# Mutations in a nanobody against ADP-ribosyl-(dinitrogen reductase) hydrolase

The target, ADP-ribosyl-(dinitrogen reductase) hydrolase from Betaproteobacteria, possibly a single domain: MAGKTPPVTESEIVQYFANRTGKDLIDTRAQHLTNPLTRWFIAETDFGRNLKVAYMPTNSGIVIKSAYDPNATELRIYKKVGLP

The starting nanobody, numbered sequentially like the target: QVQLVESGGGSVQAGGSLRLSCAASGRTFSINYMAWFRQAPGKERENVAVIDWSGGSAYYAESVKGRFTISRDNAKNTVYLQMNSLKPEDTAVYYCAAIILRRIGGDLHINVDYWGQGTQVTVSS

Computed backbone of the complex, before any changes:
Amino acid sequence: MAGKTPPVTESEIVQYFANRTGKDLIDTRAQHLTNPLTRWFIAETDFGRNLKVAYMPTNSGIVIKSAYDPNATELRIYKKVGLP
Amino acid sequence: QVQLVESGGGSVQAGGSLRLSCAASGRTFSINYMAWFRQAPGKERENVAVIDWSGGSAYYAESVKGRFTISRDNAKNTVYLQMNSLKPEDTAVYYCAAIILRRIGGDLHINVDYWGQGTQVTVSS
């Protein structure tokens, strides 16, 4: 049985938004199925775990659609197009 | 049902310190996190710091790490933001916020349910 990364906790999601350094991007996987559009960025938790979170902004907050450790390809893309 | 009142804002010179307070009253038991946000003129409101209502775990925006400390006094239902080594770019209106997490239809919803009225912080060079 292949090992898996630990599940993302609610506190890690809070850290992810607090530690944002780059811009969010449109999630093309779900672009035509959501209103408003799903967005994502990559940020670290306070303990150095990289996360990618897909979320929908709302009037009063956000809705979390998915959260996981990004793979190497996703990290490379974000470093190229998402960071200043 | 929850009222948030900020205090402690003002003007200081760069390098100085300020301590903001946010007193919460009403039905505070449903709150999951308290947070400080700030908004400078012409900019989006941004999160500065978050504290877990129950456990005191704290999280900070990168721009303020090592300079700002969020804390809670459990007996007073009050959250503080100690701001040290202030810079002109910290100039903003600072807002206290109460965050409530809900699971709806299997999705996690993170909402700021309550805002304070804001307190001005001005840092001159």

Every structure here was computed, and every effect rests on a model's score for the predicted interface, not on measurement.

Design 1. Changing the binder's aspartate 52 to glutamate in CDR2 and isoleucine 104 to proline in CDR3 left predicted binding about the same. The longer glutamate reached the target's Ser11 with a hydrogen bond that aspartate had not made, but brought no evident benefit. Position 104 had no stable target contact either way. The starting sequence remained the baseline.

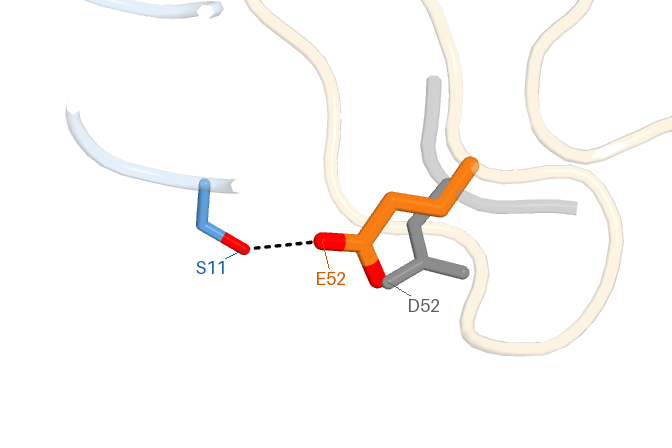
Aspartate 52 to glutamate near the target's Ser11, with the old side chain gray, the new one orange and target residues blue. Dashes in these pictures mark polar contacts in a single prediction; the text counts only contacts that most of the models share.

Design 2. Mutating leucine 108 to arginine in CDR3 was predicted to weaken binding greatly. Leu108 had rested against the target's Glu10 and Ile64 and shared a backbone hydrogen bond with Ile64. With arginine, the model could not place the nanobody reliably. Although Glu10 offered an opposite charge, this spot probably needed a compact nonpolar side chain. The baseline stood.

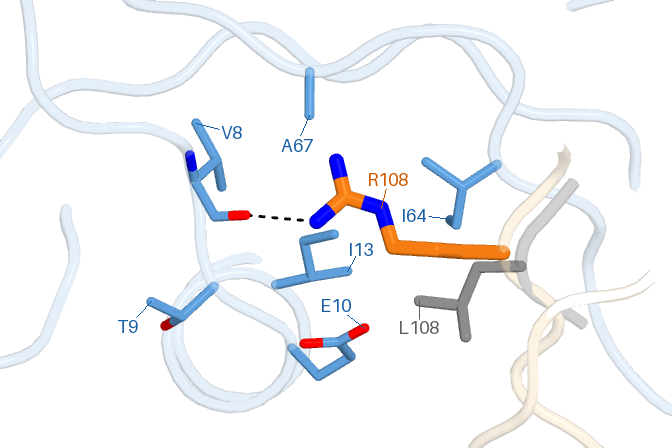
Leucine 108 to arginine, with target residues including Glu10, Ile13 and Ile64.

Design 3. Glycine 105 to arginine with isoleucine 110 to tyrosine, both in CDR3, was predicted to strengthen binding, and this became the baseline. Tyr110 kept isoleucine's contacts with the target's Ile62 and Ile64, including the backbone hydrogen bond to Ile62. It also reached Ile13 and Val14 on a helix and hydrogen-bonded to the backbone of Glu10. Meanwhile, the binder's Arg103 lost its salt bridge to Glu10, and Asn111 its hydrogen bond to Ser60. Position 105 had no lasting contact before or after, making tyrosine the likelier contributor, though the pair could not establish that.

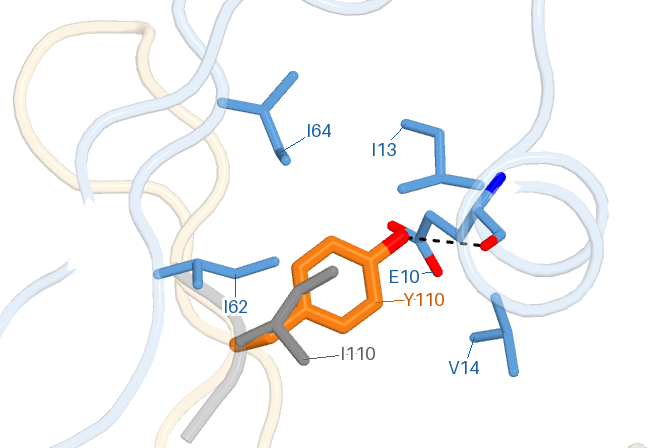
Isoleucine 110 to tyrosine, with the target's Glu10, Ile13, Val14, Ile62 and Ile64.

Design 4. For aspartate 107 to tyrosine with tyrosine 110 to arginine, both in CDR3, the predicted effect was strongly negative. No dependable arrangement of the complex emerged. Asp107 had lain against the target's Val63 and Lys65, forming a salt bridge with the lysine. The mutations removed that negative charge and put a positive one where Tyr110 had met nonpolar side chains. Either could have been responsible, and neither was kept.

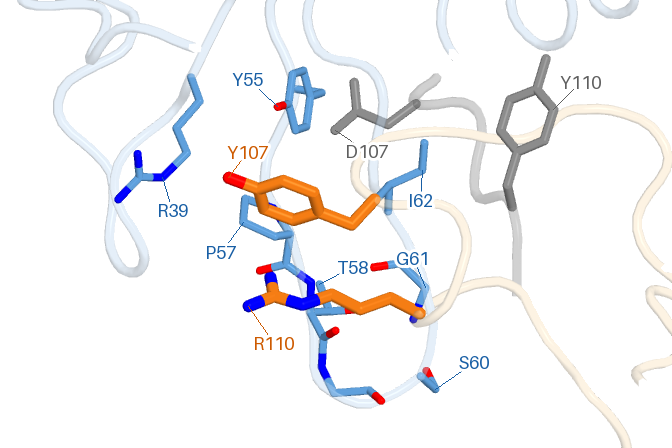
Tyrosine 110 to arginine and aspartate 107 to tyrosine, overlaid on the baseline's pose, with target residues including Arg39, Tyr55 and Pro57 through Ile62.

Design 5. Aspartate 107 to leucine, on its own, was predicted to destabilize the complex severely. The binder's position became uncertain. Leucine resembles aspartate in shape and might have suited the target's Val63, but it cannot pair with Lys65, which suggested that the charge mattered. Asp107 stayed.

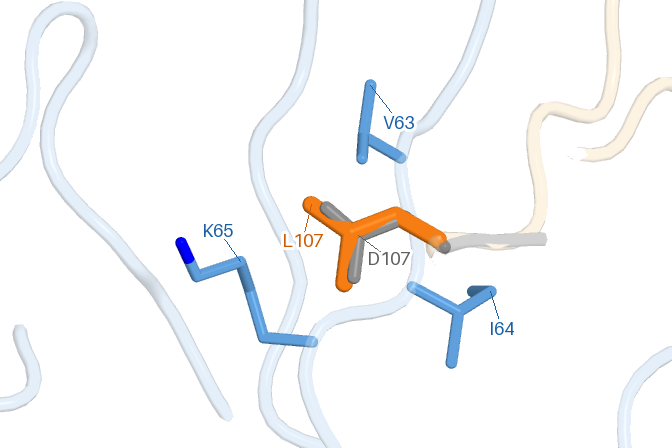
Aspartate 107 to leucine, with the target's Val63, Ile64 and Lys65.

Design 6. With histidine 109 to methionine in CDR3, the nanobody was predicted to bind far more weakly. His109 had touched the target's Val63, and the mutant had no trustworthy binding mode. Methionine is ordinarily a reasonable neighbor for valine, so that contact did not explain the loss. The baseline was unchanged.

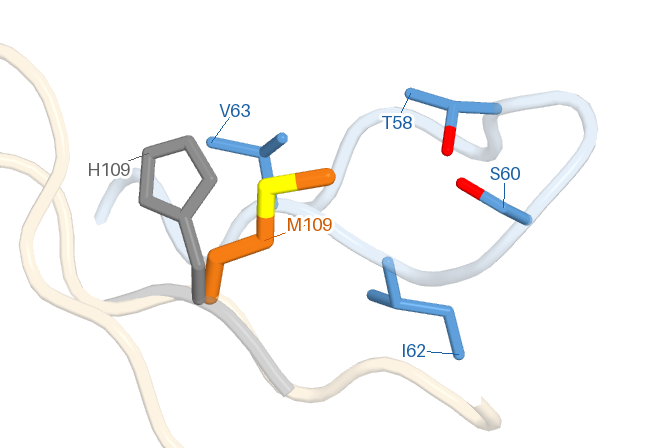
Histidine 109 to methionine, with the target's Thr58, Ser60, Ile62 and Val63.

Design 7. Leucine 101 to methionine with aspartate 107 to methionine, both in CDR3, was far inferior by the score. The model did not settle on a complex. Leu101 had leaned against the target's Glu10, and its replacement could not be judged separately. Still, a third uncharged substitute at 107 had accompanied a large loss, consistent with a need for the salt bridge. Both mutations were dropped.

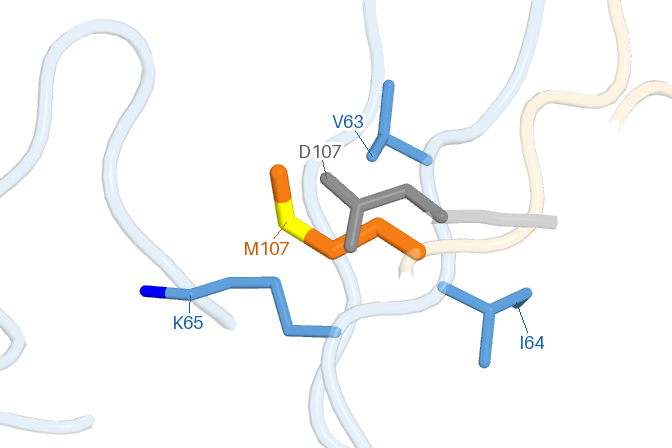
Aspartate 107 to methionine, with the target's Val63, Ile64 and Lys65.

Design 8. Mutating asparagine 111 to tyrosine in CDR3 was predicted to weaken binding sharply. Asn111 had only grazed the target's Ser60 and Gly61, yet with tyrosine the docking became unreliable. Such light contacts offered little explanation, though a bulky ring may have crowded the target's backbone or reshaped CDR3. Asn111 was retained.

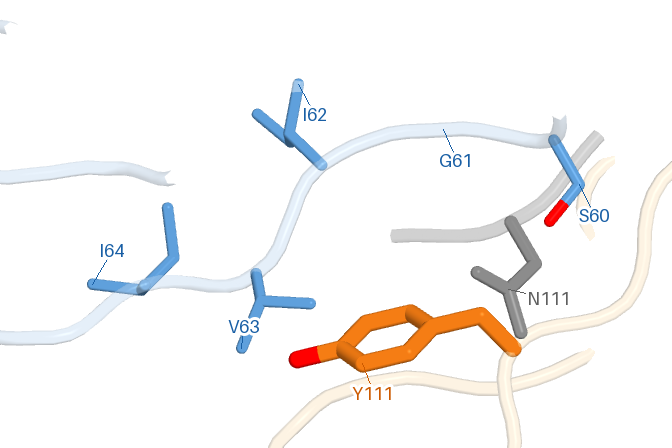
Asparagine 111 to tyrosine, overlaid on the baseline's pose, with the target's Ser60 through Ile64.

Design 9. Valine 112 to leucine in CDR3 was predicted to stabilize the complex, and it joined the baseline. Leu112 preserved the backbone hydrogen bond to the target's Ser60 and added contact with Gly61. The binder's Asp113 now touched Ser60 and hydrogen-bonded to it, while Tyr110 lost its packing against Ile62. Glycine leaves its backbone exposed, and the longer leucine plausibly covered it and seated this end of CDR3 better.

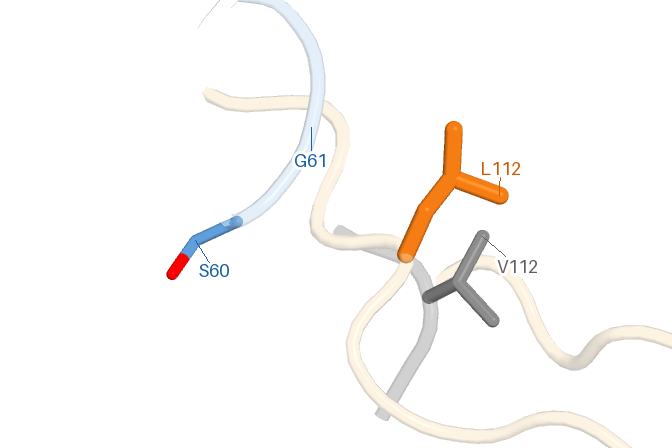
Valine 112 to leucine, with the target's Ser60 and Gly61.

Design 10. Histidine 109 to methionine, now in the presence of Leu112, had a large negative predicted effect. As in design 6, histidine's contact with the target's Val63 gave way to a complex that could not be modelled with confidence. Leu112 had not made methionine acceptable, and the baseline held.

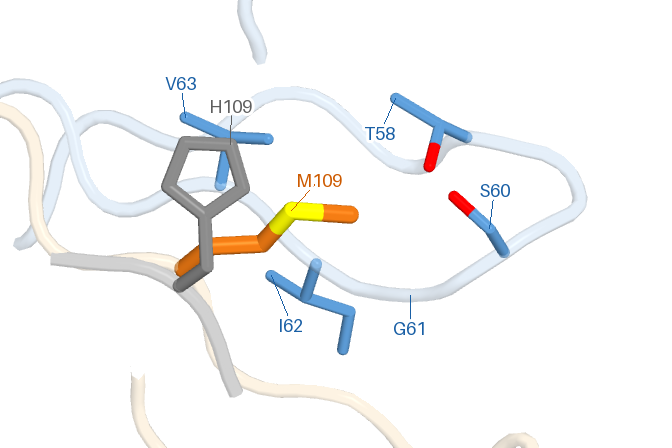
Histidine 109 to methionine, with the target's Thr58 and Ser60 through Val63.

Design 11. Combining valine 50 to phenylalanine in CDR2 with histidine 109 to methionine gave a nanobody predicted to bind much more weakly. Again no credible placement was found. Val50 had sat against the target's Val14, where a ring might have been too large. However, Met109 alone had already caused such a loss, so little could be learned about phenylalanine. Neither was adopted.

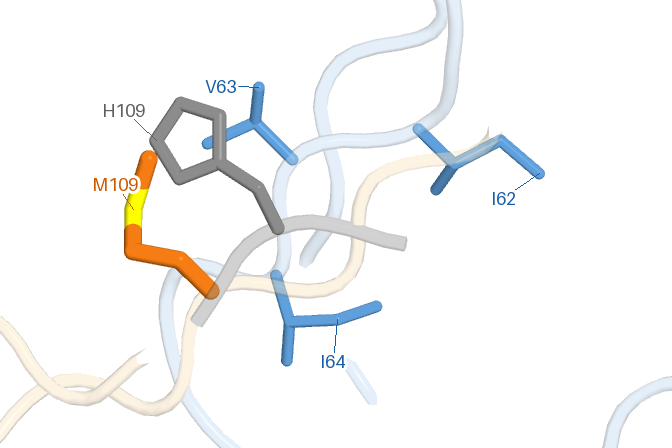
Histidine 109 to methionine, with the target's Ile62, Val63 and Ile64.

Design 12. Aspartate 52 to glutamate with histidine 109 to methionine was superior by the score, and both entered the baseline. Met109 extended across the target's Ser60, Gly61 and Val63, where histidine had met only Val63, and Tyr110 made renewed contact with Val14. Glu52 merely brushed Ser11. Yet Glu52 was the only difference from design 10, so methionine's effect depended on it. The contacts did not explain that dependence, which may partly have reflected a sensitive prediction.

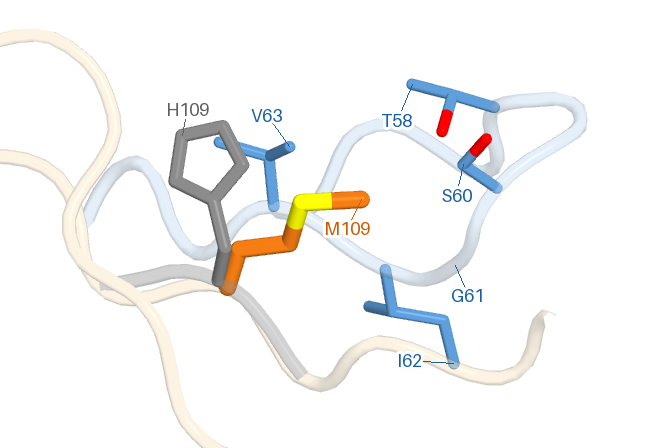
Histidine 109 to methionine, with the target's Thr58, Ser60, Gly61, Ile62 and Val63.

Design 13. Methionine 109 to histidine with leucine 112 to alanine was predicted to destabilize the complex greatly. The binding mode became undefined. Histidine had earlier covered less of the target than methionine, and alanine could in principle keep the backbone bond to Ser60 but offered little surface. Thinner coverage around Ser60 and Gly61 was a possible cause, though the mutations were not separated. The baseline remained.

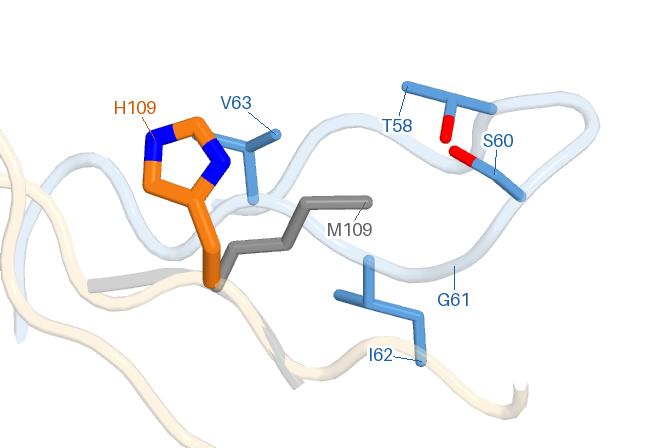
Methionine 109 to histidine, with the target's Thr58 and Ser60 through Val63.

Design 14. For arginine 103 to tyrosine with isoleucine 104 to proline, both in CDR3, the predicted effect was neutral. Neither position engaged the target consistently before or after. The binder's Asp107 lost its packing against the target's Val63 and Lys65 but kept the salt bridge, again suggesting that charge was its main contribution. The pair was not carried forward.

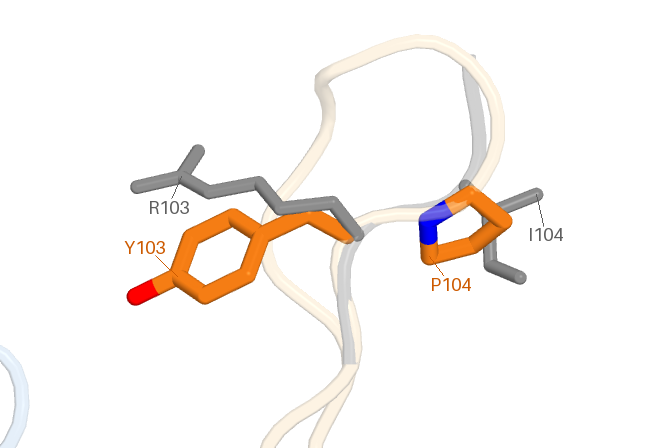
Arginine 103 to tyrosine and isoleucine 104 to proline, with no target residue near enough to draw.

Design 15. Mutating tyrosine 110 to isoleucine was predicted to weaken binding substantially. Isoleucine kept the backbone bond to the target's Ile62 and touched Phe17 and Ile64, but gave up Glu10, Ile13 and Val14. The binder's Leu112 and Asp113 lost their hydrogen bonds to Ser60, and Asp107 its packing against Lys65. A restored salt bridge from Arg103 to Glu10 and a new contact from the binder's Tyr59 to Asp46 did not compensate. This single reversal supported Tyr110 as an anchor between the target's helix and strand, and tyrosine stayed.

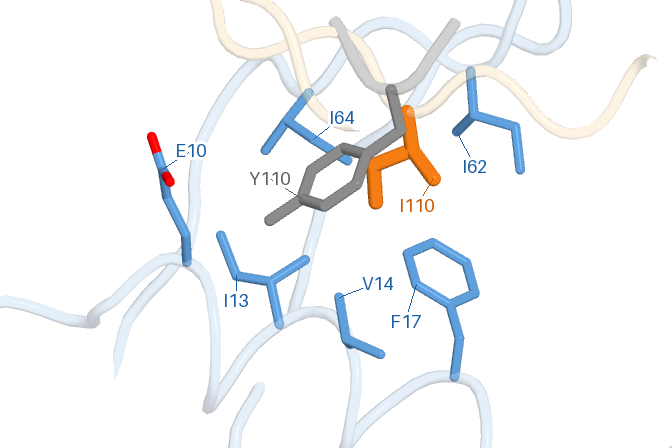
Tyrosine 110 to isoleucine, with the target's Glu10, Ile13, Val14, Phe17, Ile62 and Ile64.

Design 16. Isoleucine 104 to proline, alone, left predicted binding essentially unchanged. Neither side chain made steady contact with the target, and the loop apparently tolerated proline's restricted backbone. The baseline kept isoleucine.

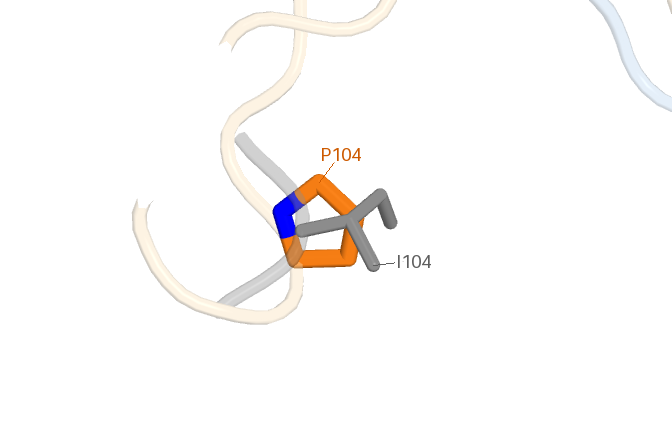
Isoleucine 104 to proline, with no target residue close enough to show.

The best nanobody was design 12, carrying Glu52, Arg105, Tyr110, Leu112 and Met109. It had a confidently modelled interface and was predicted to bind far more tightly than the start.

Its sequence: QVQLVESGGGSVQAGGSLRLSCAASGRTFSINYMAWFRQAPGKERENVAVIEWSGGSAYYAESVKGRFTISRDNAKNTVYLQMNSLKPEDTAVYYCAAIILRRIRGDLMYNLDYWGQGTQVTVSS

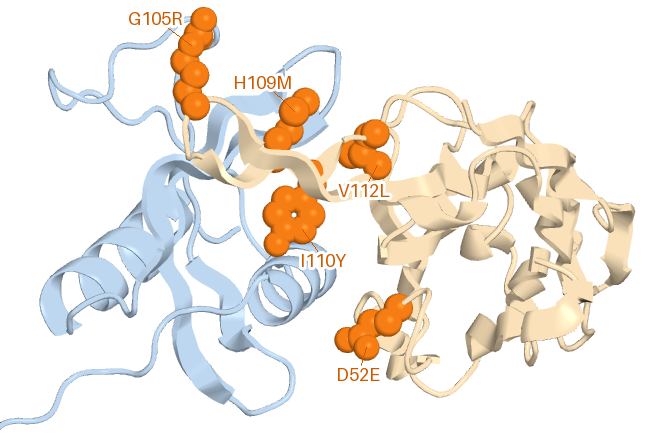
The final complex, with the target pale blue, the binder pale orange and side chains that differ from the start as orange spheres.

The predictions favored a CDR3 running along the target's Ser60 to Lys65, held by backbone hydrogen bonds from binder positions 108, 110 and 112. The preferred side chains were a negative aspartate at 107 facing the target's Lys65, a nonpolar leucine at 108, a tyrosine at 110 reaching the helix, and leucine over valine at 112. Methionine at 109 was favored only alongside Glu52, while position 104 was tolerant and Arg105 was never tested alone.

Other contacts persisted without being individually tested. The binder's Tyr33, Val50 and Tyr59 surrounded the target's Val14, Leu101 met Glu10, and the binder's framework Lys65 paired with the target's Asn19 and Asp46. The predictions argued against removing the charge at 107, placing arginine at 108, shrinking 110 to isoleucine, or enlarging 111 to tyrosine.